# Fitting a nanobody to a strand and its flanking helices on thioredoxin

An exposed strand beside a patch of hydrophobic side chains poses two chemical problems at once. The strand's backbone needs hydrogen-bond partners to replace the water a binder displaces, while the nonpolar surface needs a cover of matching shape. This site, on a thioredoxin from Actinomycetes, had both features, with polar and charged residues scattered among them.

Target sequence: MSTIDVTEDTFEATVSEGTVFVDAWASWCGPCRQFAPVYEKVSEAHPDVTFAKLDTEANQGLAAALEIQAIPTLMAFRDGILVFRNAGALPEAAFADLVDQVKALDMDEVRRQIEQQQAGE

Starting nanobody (VHH): QLQLQESGPGLVKPSETLSLTCTVSGGKDSLVIYQDGWIRQPPGKGLEWIGHIVLGDIAFYEPSLENRVTISVDTSKNQFSLKLSSVTAADTAVYYCARHVGFANLEHRGQGTLVTVSS

Folding the sequences together gives this model.
Amino acid sequence: MSTIDVTEDTFEATVSEGTVFVDAWASWCGPCRQFAPVYEKVSEAHPDVTFAKLDTEANQGLAAALEIQAIPTLMAFRDGILVFRNAGALPEAAFADLVDQVKALDMDEVRRQIEQQQAGE
Amino acid sequence: QLQLQESGPGLVKPSETLSLTCTVSGGKDSLVIYQDGWIRQPPGKGLEWIGHIVLGDIAFYEPSLENRVTISVDTSKNQFSLKLSSVTAADTAVYYCARHVGFANLEHRGQGTLVTVSS
Repeated sequence: MSTIDVTEDTFEATVSEGTVFVDAWASWCGPCRQFAPVYEKVSEAHPDVTFAKLDTEANQGLAAALEIQAIPTLMAFRDGILVFRNAGALPEAAFADLVDQVKALDMDEVRRQIEQQQAGE
Repeated sequence: QLQLQESGPGLVKPSETLSLTCTVSGGKDSLVIYQDGWIRQPPGKGLEWIGHIVLGDIAFYEPSLENRVTISVDTSKNQFSLKLSSVTAADTAVYYCARHVGFANLEHRGQGTLVTVSS
């Protein structure tokens, strides 16, 4: 209902189904602390979406595997497919709009584009 | 197929504003979340990220350029633009527009356009 914490052990299962956001953060990060209340508030408006938080200091191996080089980093997944990634926080209105856009993605078309790209390579 | 093409003046006087437009063709707008932006390559140096726009409205800029740069979008023309104010010789570079498609970790880049800042 509110945000959940993810770790190296739970990440894959968490992002594998449905609509999932991940906020990669650290306690020393000023912009991360400013974004946290925005992330929480928007999460309360979308009980059908999972809003995960990834503490990059506590999960350094996962952060490295995800190639996180700046924080906050915001990621979105649909059915295990990464569909959005941005280094930097978003204002509340923009983040709410992003959540609506991710929910509205035509995942059949996304999968077709992924297949077309892989075949062309 | 998706194509990006830079346009704008190749010569800009010092202290003036560099202004470029990127025209995007061959892509589908409404089916994918993407980020449009600009990078540049000064002579003899590597690529430098300038900034990008998220959701057609929210811009992120390289901190050292933040006070001089504006990136904007004209969705009706399928275009986005760069304005870099108060240019100096250090801003001479090949400028590329780019579109990043997050699900594929793929960057589409234009051919690049040389902008020379010369007195």

Residues are numbered sequentially along each chain, with no antibody numbering scheme. Every structure and binding outcome described here was predicted by computer, and none was measured.

In the starting model, the binder's CDR1 set Ile33 against target Phe84, Leu98, Gln101, Val102 and Leu105. CDR2 covered the neighboring surface, where binder His52 formed a hydrogen bond to target Asn86. CDR3 reached the strand at target Leu82 and the helix carrying target Val110, Gln113, Ile114 and Gln117. Each candidate was made from the incumbent, the best design so far, and compared with it.

## 1. Phe103Tyr

Phe103Tyr was predicted to be neutral. The binder's tyrosine kept the backbone hydrogen bond to target Leu82 and the packing on Val110 and Ile114. It also reached target Val83 and hydrogen-bonded to Gln113. A new polar bond may only repay the cost of shedding water, which could explain why the starting design remained the incumbent.

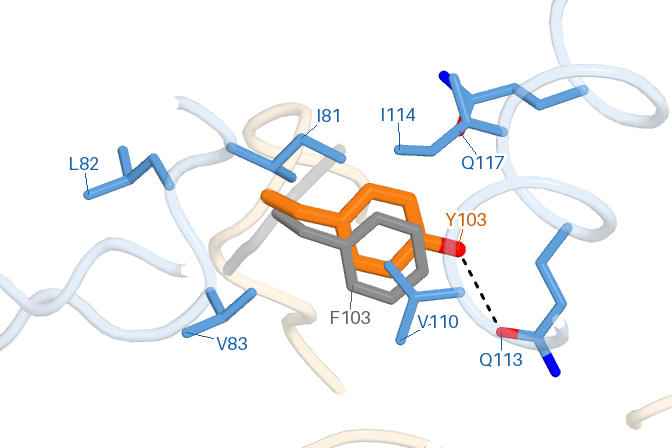
Phe103Tyr near target Leu82, Val110, Gln113 and Ile114, with the old side chain in gray, the new one in orange and target residues in blue. Each close-up shows one of several predicted models, with close polar atoms joined by dashes; the discussion ignores those that don't recur across predictions.

## 2. Leu55Tyr/Phe103Ser

Leu55Tyr/Phe103Ser underperformed in silico. Binder Leu55 had rested on target Ala94 and Leu98, and binder Phe103 on target Val110, Gln113 and Ile114. The candidate could not be placed reliably on the target. Tyrosine may have fitted the leucine's spot poorly, but the two effects could not be separated.

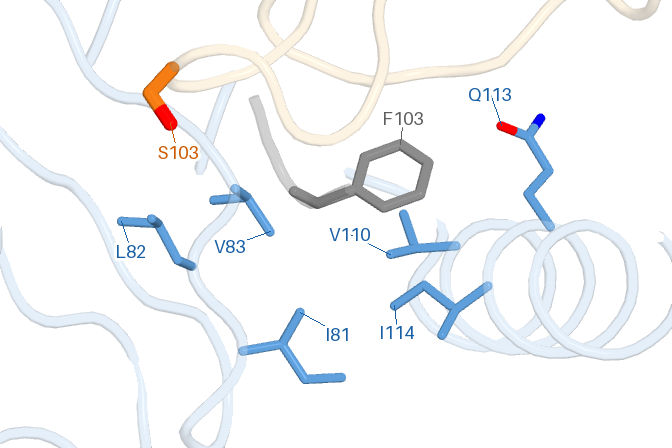
Phe103Ser, overlaid on the incumbent's pose, near target Val110, Gln113 and Ile114.

## 3. Ile33Phe/Ala104Val

Predicted affinity was essentially unchanged by Ile33Phe/Ala104Val. Binder Phe33 met the same target residues as the isoleucine, and binder Val104 reached target Ile114, where alanine had made no lasting contact. Meanwhile, binder Val54 lost target Phe84 and binder Leu55 lost target Ala94. Gains and losses may have canceled, and neither replacement was kept.

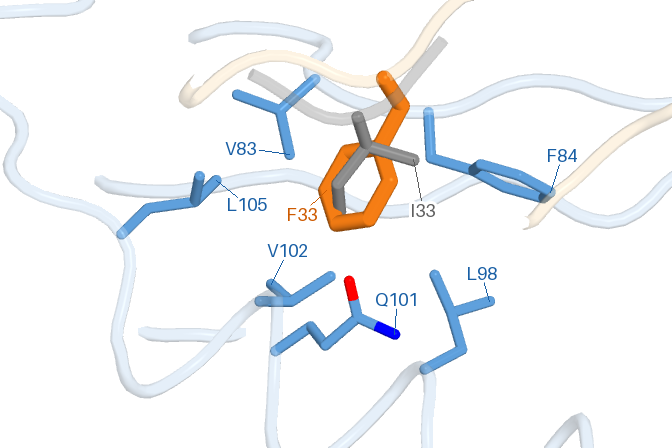
Ile33Phe among target Phe84, Leu98, Gln101, Val102 and Leu105.

## 4. Lys28Tyr/Ile33Thr/Leu106Asn

Lys28Tyr/Ile33Thr/Leu106Asn was computed to be unfavorable. Binder Lys28 had no regular partner, but Ile33 had covered the patch around target Phe84, and binder Leu106 had leaned on target Gln117. Making both contact residues more polar plausibly cost packing, although no trustworthy model of the complex emerged to show it.

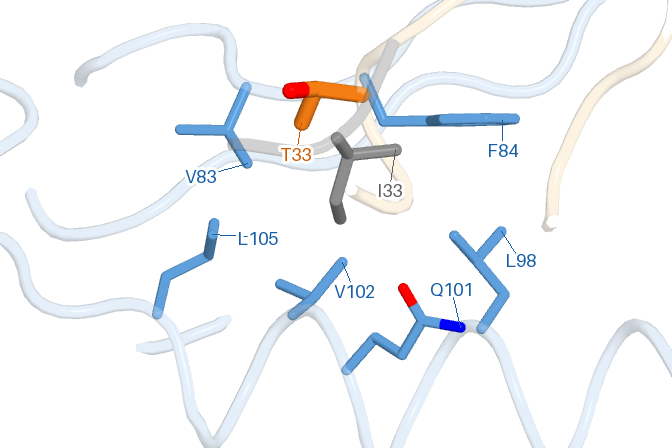
Ile33Thr, superimposed on the incumbent's pose, beside target Phe84, Leu98 and Leu105.

## 5. Ala104His/Leu106His

Ala104His/Leu106His was predicted to diminish binding. Of the two original binder residues, only Leu106 had made steady contact, with target Gln117. The candidate's placement was uncertain, so a mismatch between polar rings and this part of the helix remained a guess.

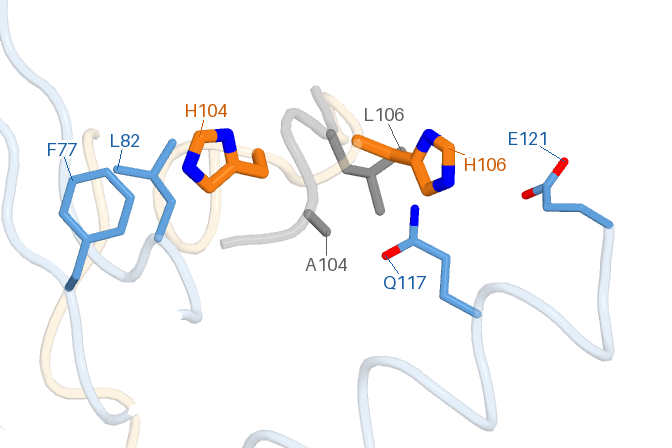
Ala104His and Leu106His, overlaid on the incumbent's pose, near target Leu82, Gln117 and Glu121.

## 6. Gly102Arg

With Gly102Arg, predicted affinity was lower. The binder's glycine had only grazed target Leu82 and Val83, and the arginine candidate had no well-defined binding mode. Target Arg85 lay nearby, which made repulsion between positive charges a reasonable inference.

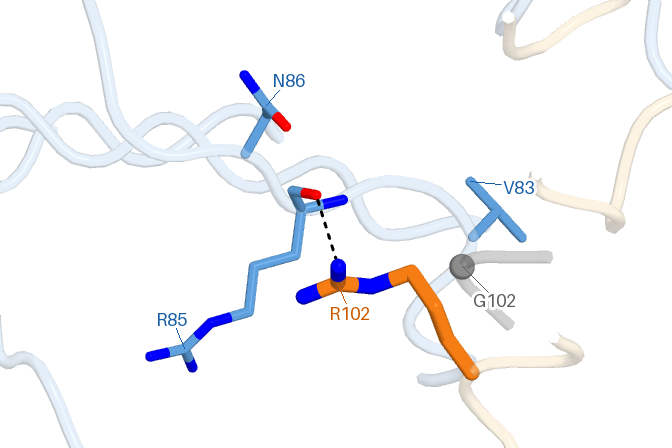
Gly102Arg beside target Val83, Arg85 and Asn86.

## 7. Gln35Asp/Phe60Leu

Gln35Asp/Phe60Leu was predicted to be deleterious. Binder Gln35 had hydrogen-bonded to the backbone of target Arg85, while binder Phe60 lay across target Asn86, Gly88 and Leu90. Aspartate is shorter than glutamine and lacks its hydrogen-bond donor, and leucine lacks a flat aromatic face. Either difference could have mattered, and there was no dependable structure to examine.

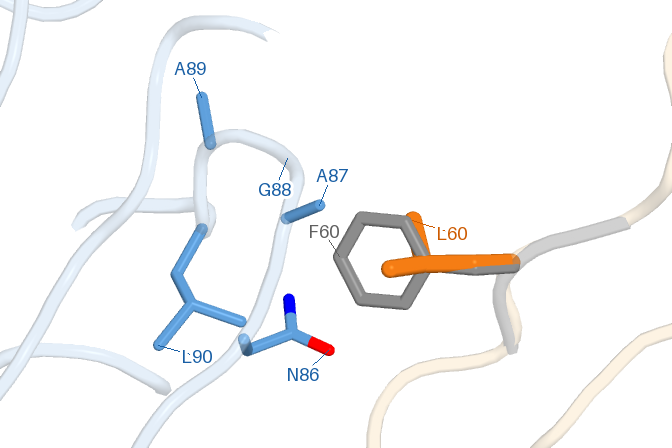
Phe60Leu, placed on the incumbent's pose, with target Asn86, Gly88 and Leu90.

## 8. Leu106Lys

On its own, Leu106Lys underperformed in silico. The binder's leucine had packed against target Gln117, and the lysine's contacts could not be assigned with confidence. Together with the asparagine and histidine candidates, this suggested that binder position 106 preferred a nonpolar side chain, even opposite a polar residue.

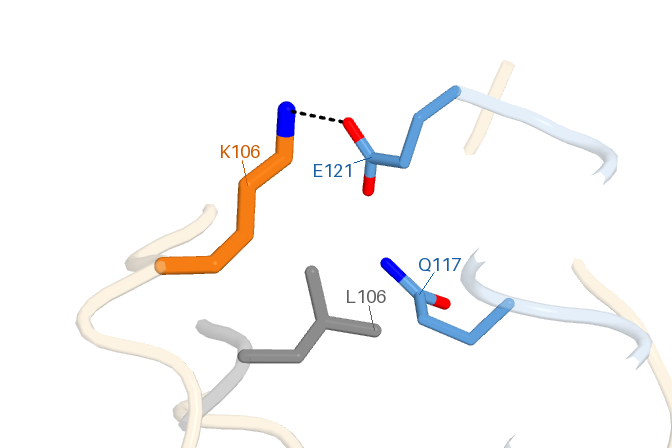
Leu106Lys near target Gln117 and Glu121.

## 9. His52Tyr/Gly102Leu/Phe103Val

The combination His52Tyr/Gly102Leu/Phe103Val was computed to be unfavorable. It replaced the binder histidine that bonded to target Asn86, along with two CDR3 residues beside target Leu82. No convincing arrangement was predicted, leaving the cause unresolved.

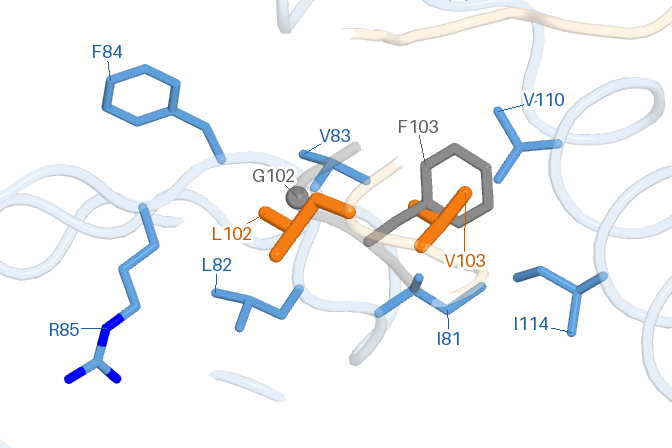
Gly102Leu and Phe103Val with target Leu82, Val83, Arg85, Val110 and Ile114.

## 10. Lys28His

Lys28His made no appreciable difference to predicted binding. Neither side chain engaged the target consistently, as expected of a binder position outside the interface. The starting design was still the incumbent.

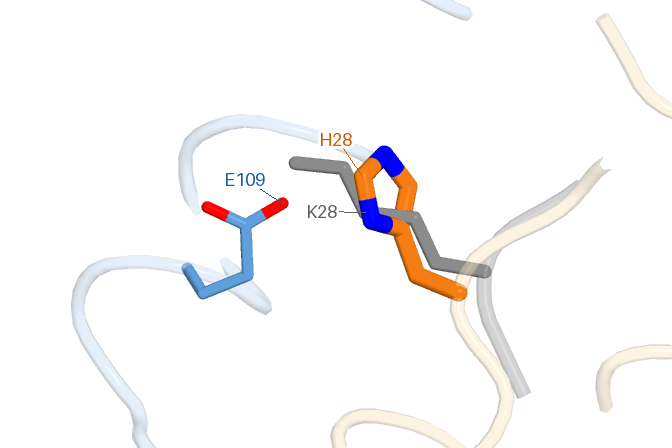
Lys28His shown with target Glu109.

## 11. Leu31Asn/Gly102Phe

Leu31Asn/Gly102Phe was predicted to boost binding, and the candidate became the incumbent. Binder Leu31 had touched target Glu109, whereas the asparagine settled against target Leu105 and Asp106 and hydrogen-bonded to the latter's backbone. Binder Phe102 stretched along target Leu82, Val83, Phe84 and Arg85, a strand that glycine had hardly reached.

Each replacement made chemical sense, with an amide meeting exposed backbone and an uncharged ring covering the strand. Because they arrived together, neither could take sole credit.

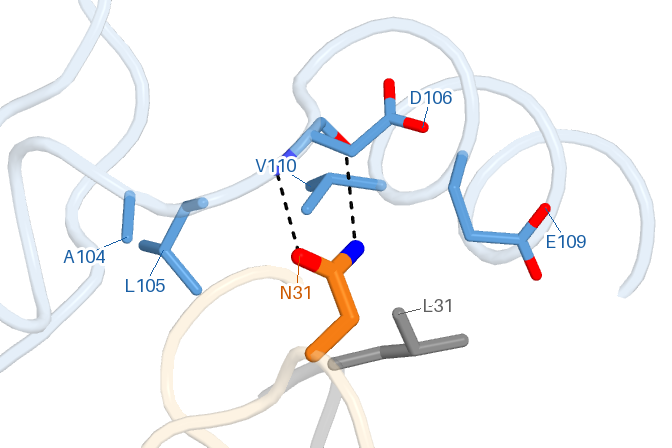
Leu31Asn near target Leu105, Asp106 and Glu109.

## 12. Ile33Leu/Ile58Val/Ala104Leu

Ile33Leu/Ile58Val/Ala104Leu outperformed the incumbent in silico, and all three replacements were carried forward. Binder Leu33 retained the isoleucine's contacts except for target Val102. Binder position 58 shifted from target Pro91 and Ala94 to Leu90 and Pro91. Where alanine had merely brushed target Gln117, binder Leu104 lay along target Gln113, Ile114 and Gln117, and its backbone hydrogen-bonded to that last residue.

The predicted gain came despite the loss of the bond between binder Gln35 and target Arg85. Better coverage of the helix was a plausible cause, though it was not isolated.

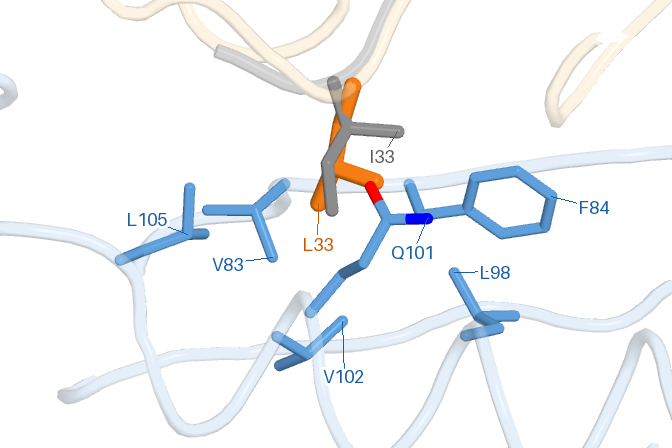
Ile33Leu among target Phe84, Leu98, Gln101, Val102 and Leu105.

## 13. Asn31Leu/His52Phe/Leu104Thr

Predicted affinity was far lower with Asn31Leu/His52Phe/Leu104Thr. Binder Asn31 no longer held a steady contact in the incumbent's model, and leucine there only skimmed the target. Binder Phe52 could not make the histidine's hydrogen bond to target Asn86, and binder Thr104 scarcely reached the helix that leucine had covered.

The backbone of binder Asn105 picked up a bond to target Gln117, but binder Leu55, Phe60 and Phe102 lost target Ala94, Gly88 and Val83, respectively. The interface appeared to loosen in several places at once.

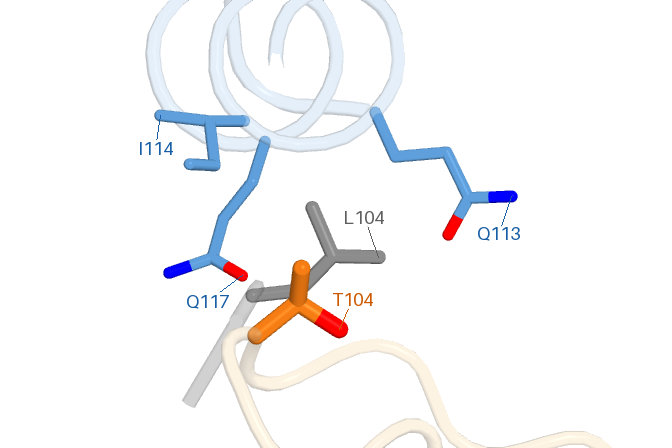
Leu104Thr beside target Gln113, Ile114 and Gln117.

## 14. Phe102Tyr

Phe102Tyr was computed to be neutral and was not kept. Both binder rings covered target Val83, Phe84 and Arg85, and tyrosine added a hydrogen bond to the Arg85 backbone. The shared packing seemed to matter more than the extra bond.

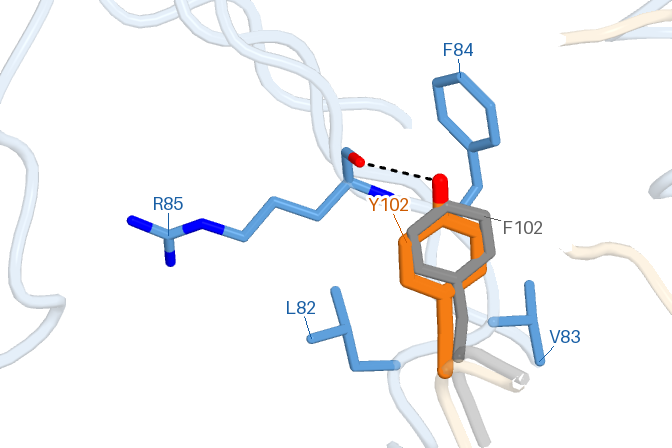
Phe102Tyr along target Leu82, Val83, Phe84 and Arg85.

## 15. Leu55Trp/Phe102Leu

Leu55Trp/Phe102Leu was predicted to be strongly deleterious. Binder Leu55 had nestled against target Leu90, Ala94 and Leu98. Tryptophan kept only the last of these, reaching instead to target Gln101 and hydrogen-bonding to Asp97, while binder Leu33 lost its own contact with target Gln101.

Binder Leu102 still spanned the strand from target Leu82 to Arg85. The tryptophan may therefore have been too bulky for its niche, but a cost from losing the ring at binder position 102 could not be excluded.

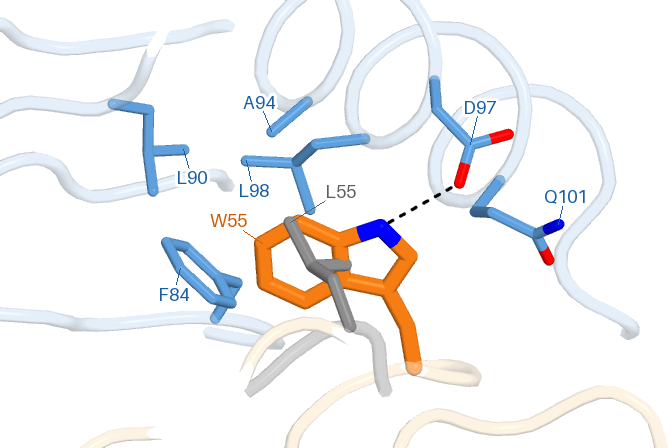
Leu55Trp near target Leu90, Ala94, Asp97, Leu98 and Gln101.

## 16. Asn31Ser/Phe103Tyr

Asn31Ser/Phe103Tyr performed on a par with the incumbent in silico and was set aside. Binder Ser31 brushed target Leu105, where asparagine had lacked a steady partner. Binder Tyr103 preserved the packing on target Val110, Gln113 and Ile114, and its hydrogen bond to Gln113 again came with no evident benefit.

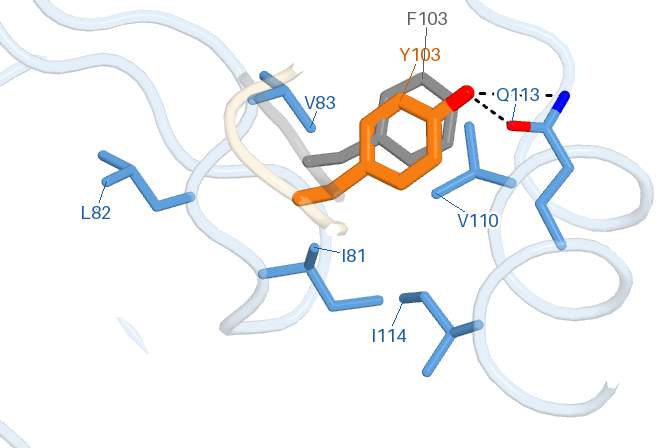
Phe103Tyr beside target Val110, Gln113 and Ile114.

## 17. Phe103Ala

Phe103Ala was predicted to be beneficial, giving a new incumbent. The binder's ring had pressed on target Val110, Gln113 and Ile114, whereas alanine made only glancing contact with the strand and helix. Elsewhere, binder Asn31 regained its packing and backbone hydrogen bond with target Asp106, and binder Leu104 lost its packing on target Gln117.

The local contacts did not explain the gain. One possibility was that, with larger residues now on both sides, removing the ring let the binder seat itself more comfortably.

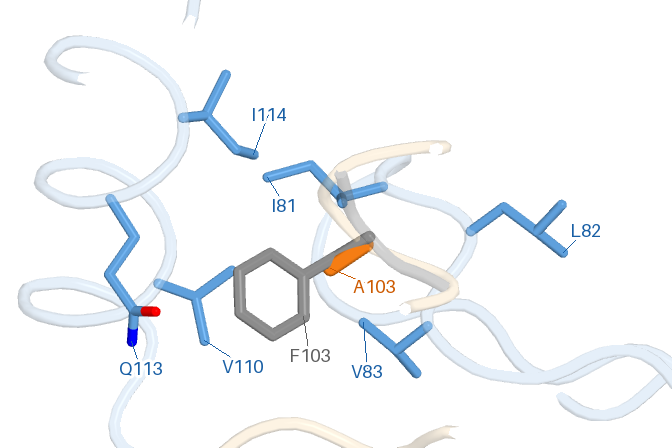
Phe103Ala among target Ile81, Leu82, Val83, Val110 and Ile114.

## 18. Leu55Phe/Leu104Asp/Asn105His

Leu55Phe/Leu104Asp/Asn105His underperformed in silico by a wide margin. Binder Leu55 had sat on target Ala94 and Leu98, and binder Leu104 on target Gln113 and Ile114, while binder Asn105 had no consistent contact. The modelled complex was too uncertain to interpret. Extra bulk at the first position and a charge beside target Ile114 were both plausible liabilities.

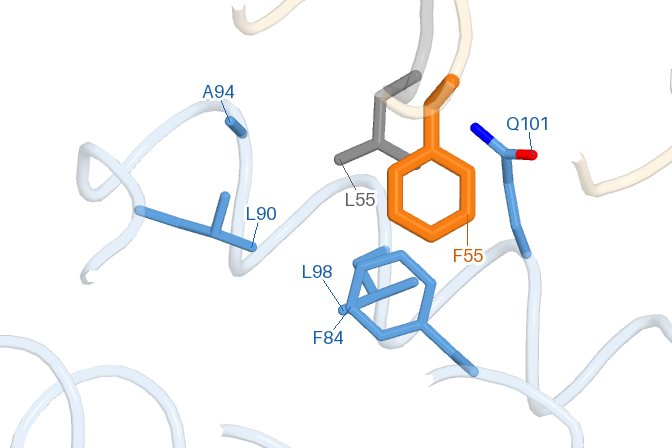
Leu55Phe, overlaid on the incumbent's pose, near target Leu90, Ala94 and Leu98.

## 19. Leu106Ile

Leu106Ile left predicted affinity about the same, so the incumbent stood. The binder's isoleucine rested against target Gln117, which leucine by now touched only lightly. The two nonpolar isomers seemed interchangeable here.

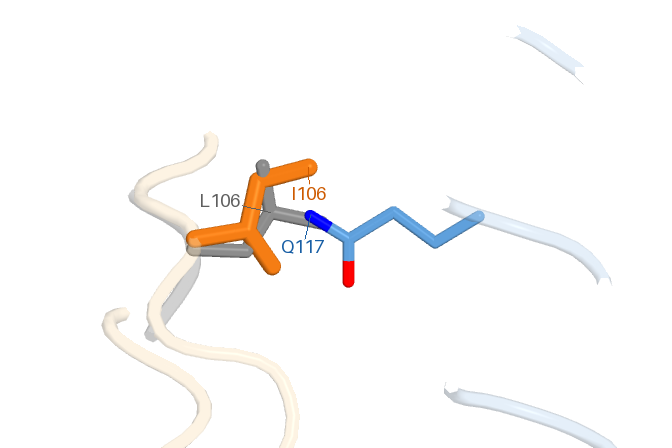
Leu106Ile next to target Gln117.

## The best design

Candidate 17 was the best overall, with a confidently modelled interface and far higher predicted affinity than the start. It carried Leu31Asn/Ile33Leu/Ile58Val/Gly102Phe/Phe103Ala/Ala104Leu.

Final sequence: QLQLQESGPGLVKPSETLSLTCTVSGGKDSNVLYQDGWIRQPPGKGLEWIGHIVLGDVAFYEPSLENRVTISVDTSKNQFSLKLSSVTAADTAVYYCARHVFALNLEHRGQGTLVTVSS

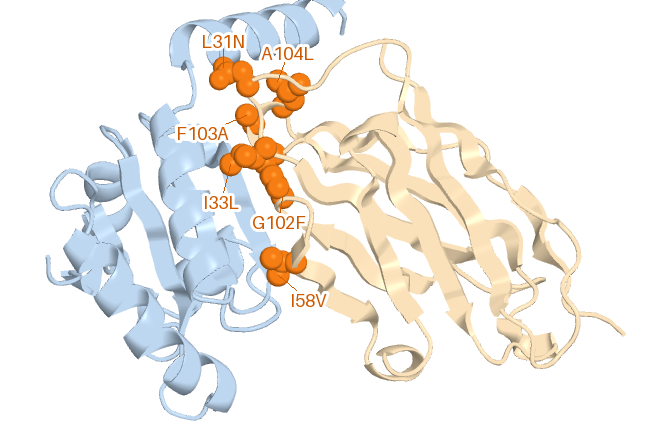
The final complex, with the target in pale blue, the binder in pale orange and side chains that differ from the start as orange spheres.

## What this target wants from a binder

The predictions favored well-fitted nonpolar coverage, supported by a few hydrogen bonds. In the binder's CDR3, that meant phenylalanine or tyrosine at position 102, lying along target Val83 to Arg85, and leucine at 104, against target Gln113 and Ile114 with a backbone bond to Gln117. Once those were in place, alanine was preferred to phenylalanine between them. Leucine or isoleucine suited binder position 106.

In CDR1, the favored design had a hydrophobic residue at position 33 over target Phe84, and an asparagine at 31 that bonded to the backbone of target Asp106, though that bond came and went between models. In CDR2, binder His52 bonded to target Asn86, and binder Phe60 covered the adjoining loop. The binder's compact Val54, Leu55 and Val58 together covered target Phe84, Leu90, Ala94 and Leu98.

The predictions most directly disfavored arginine at binder position 102 and lysine at 106, each tested alone. Evidence from combined replacements also argued, less firmly, against aromatic bulk at 55, polar or charged residues at 104, threonine at 33, and giving up His52 or Phe60. Extra hydrogen bonds from tyrosines brought no computed advantage, so overall fit appeared to be a better guide than added contacts.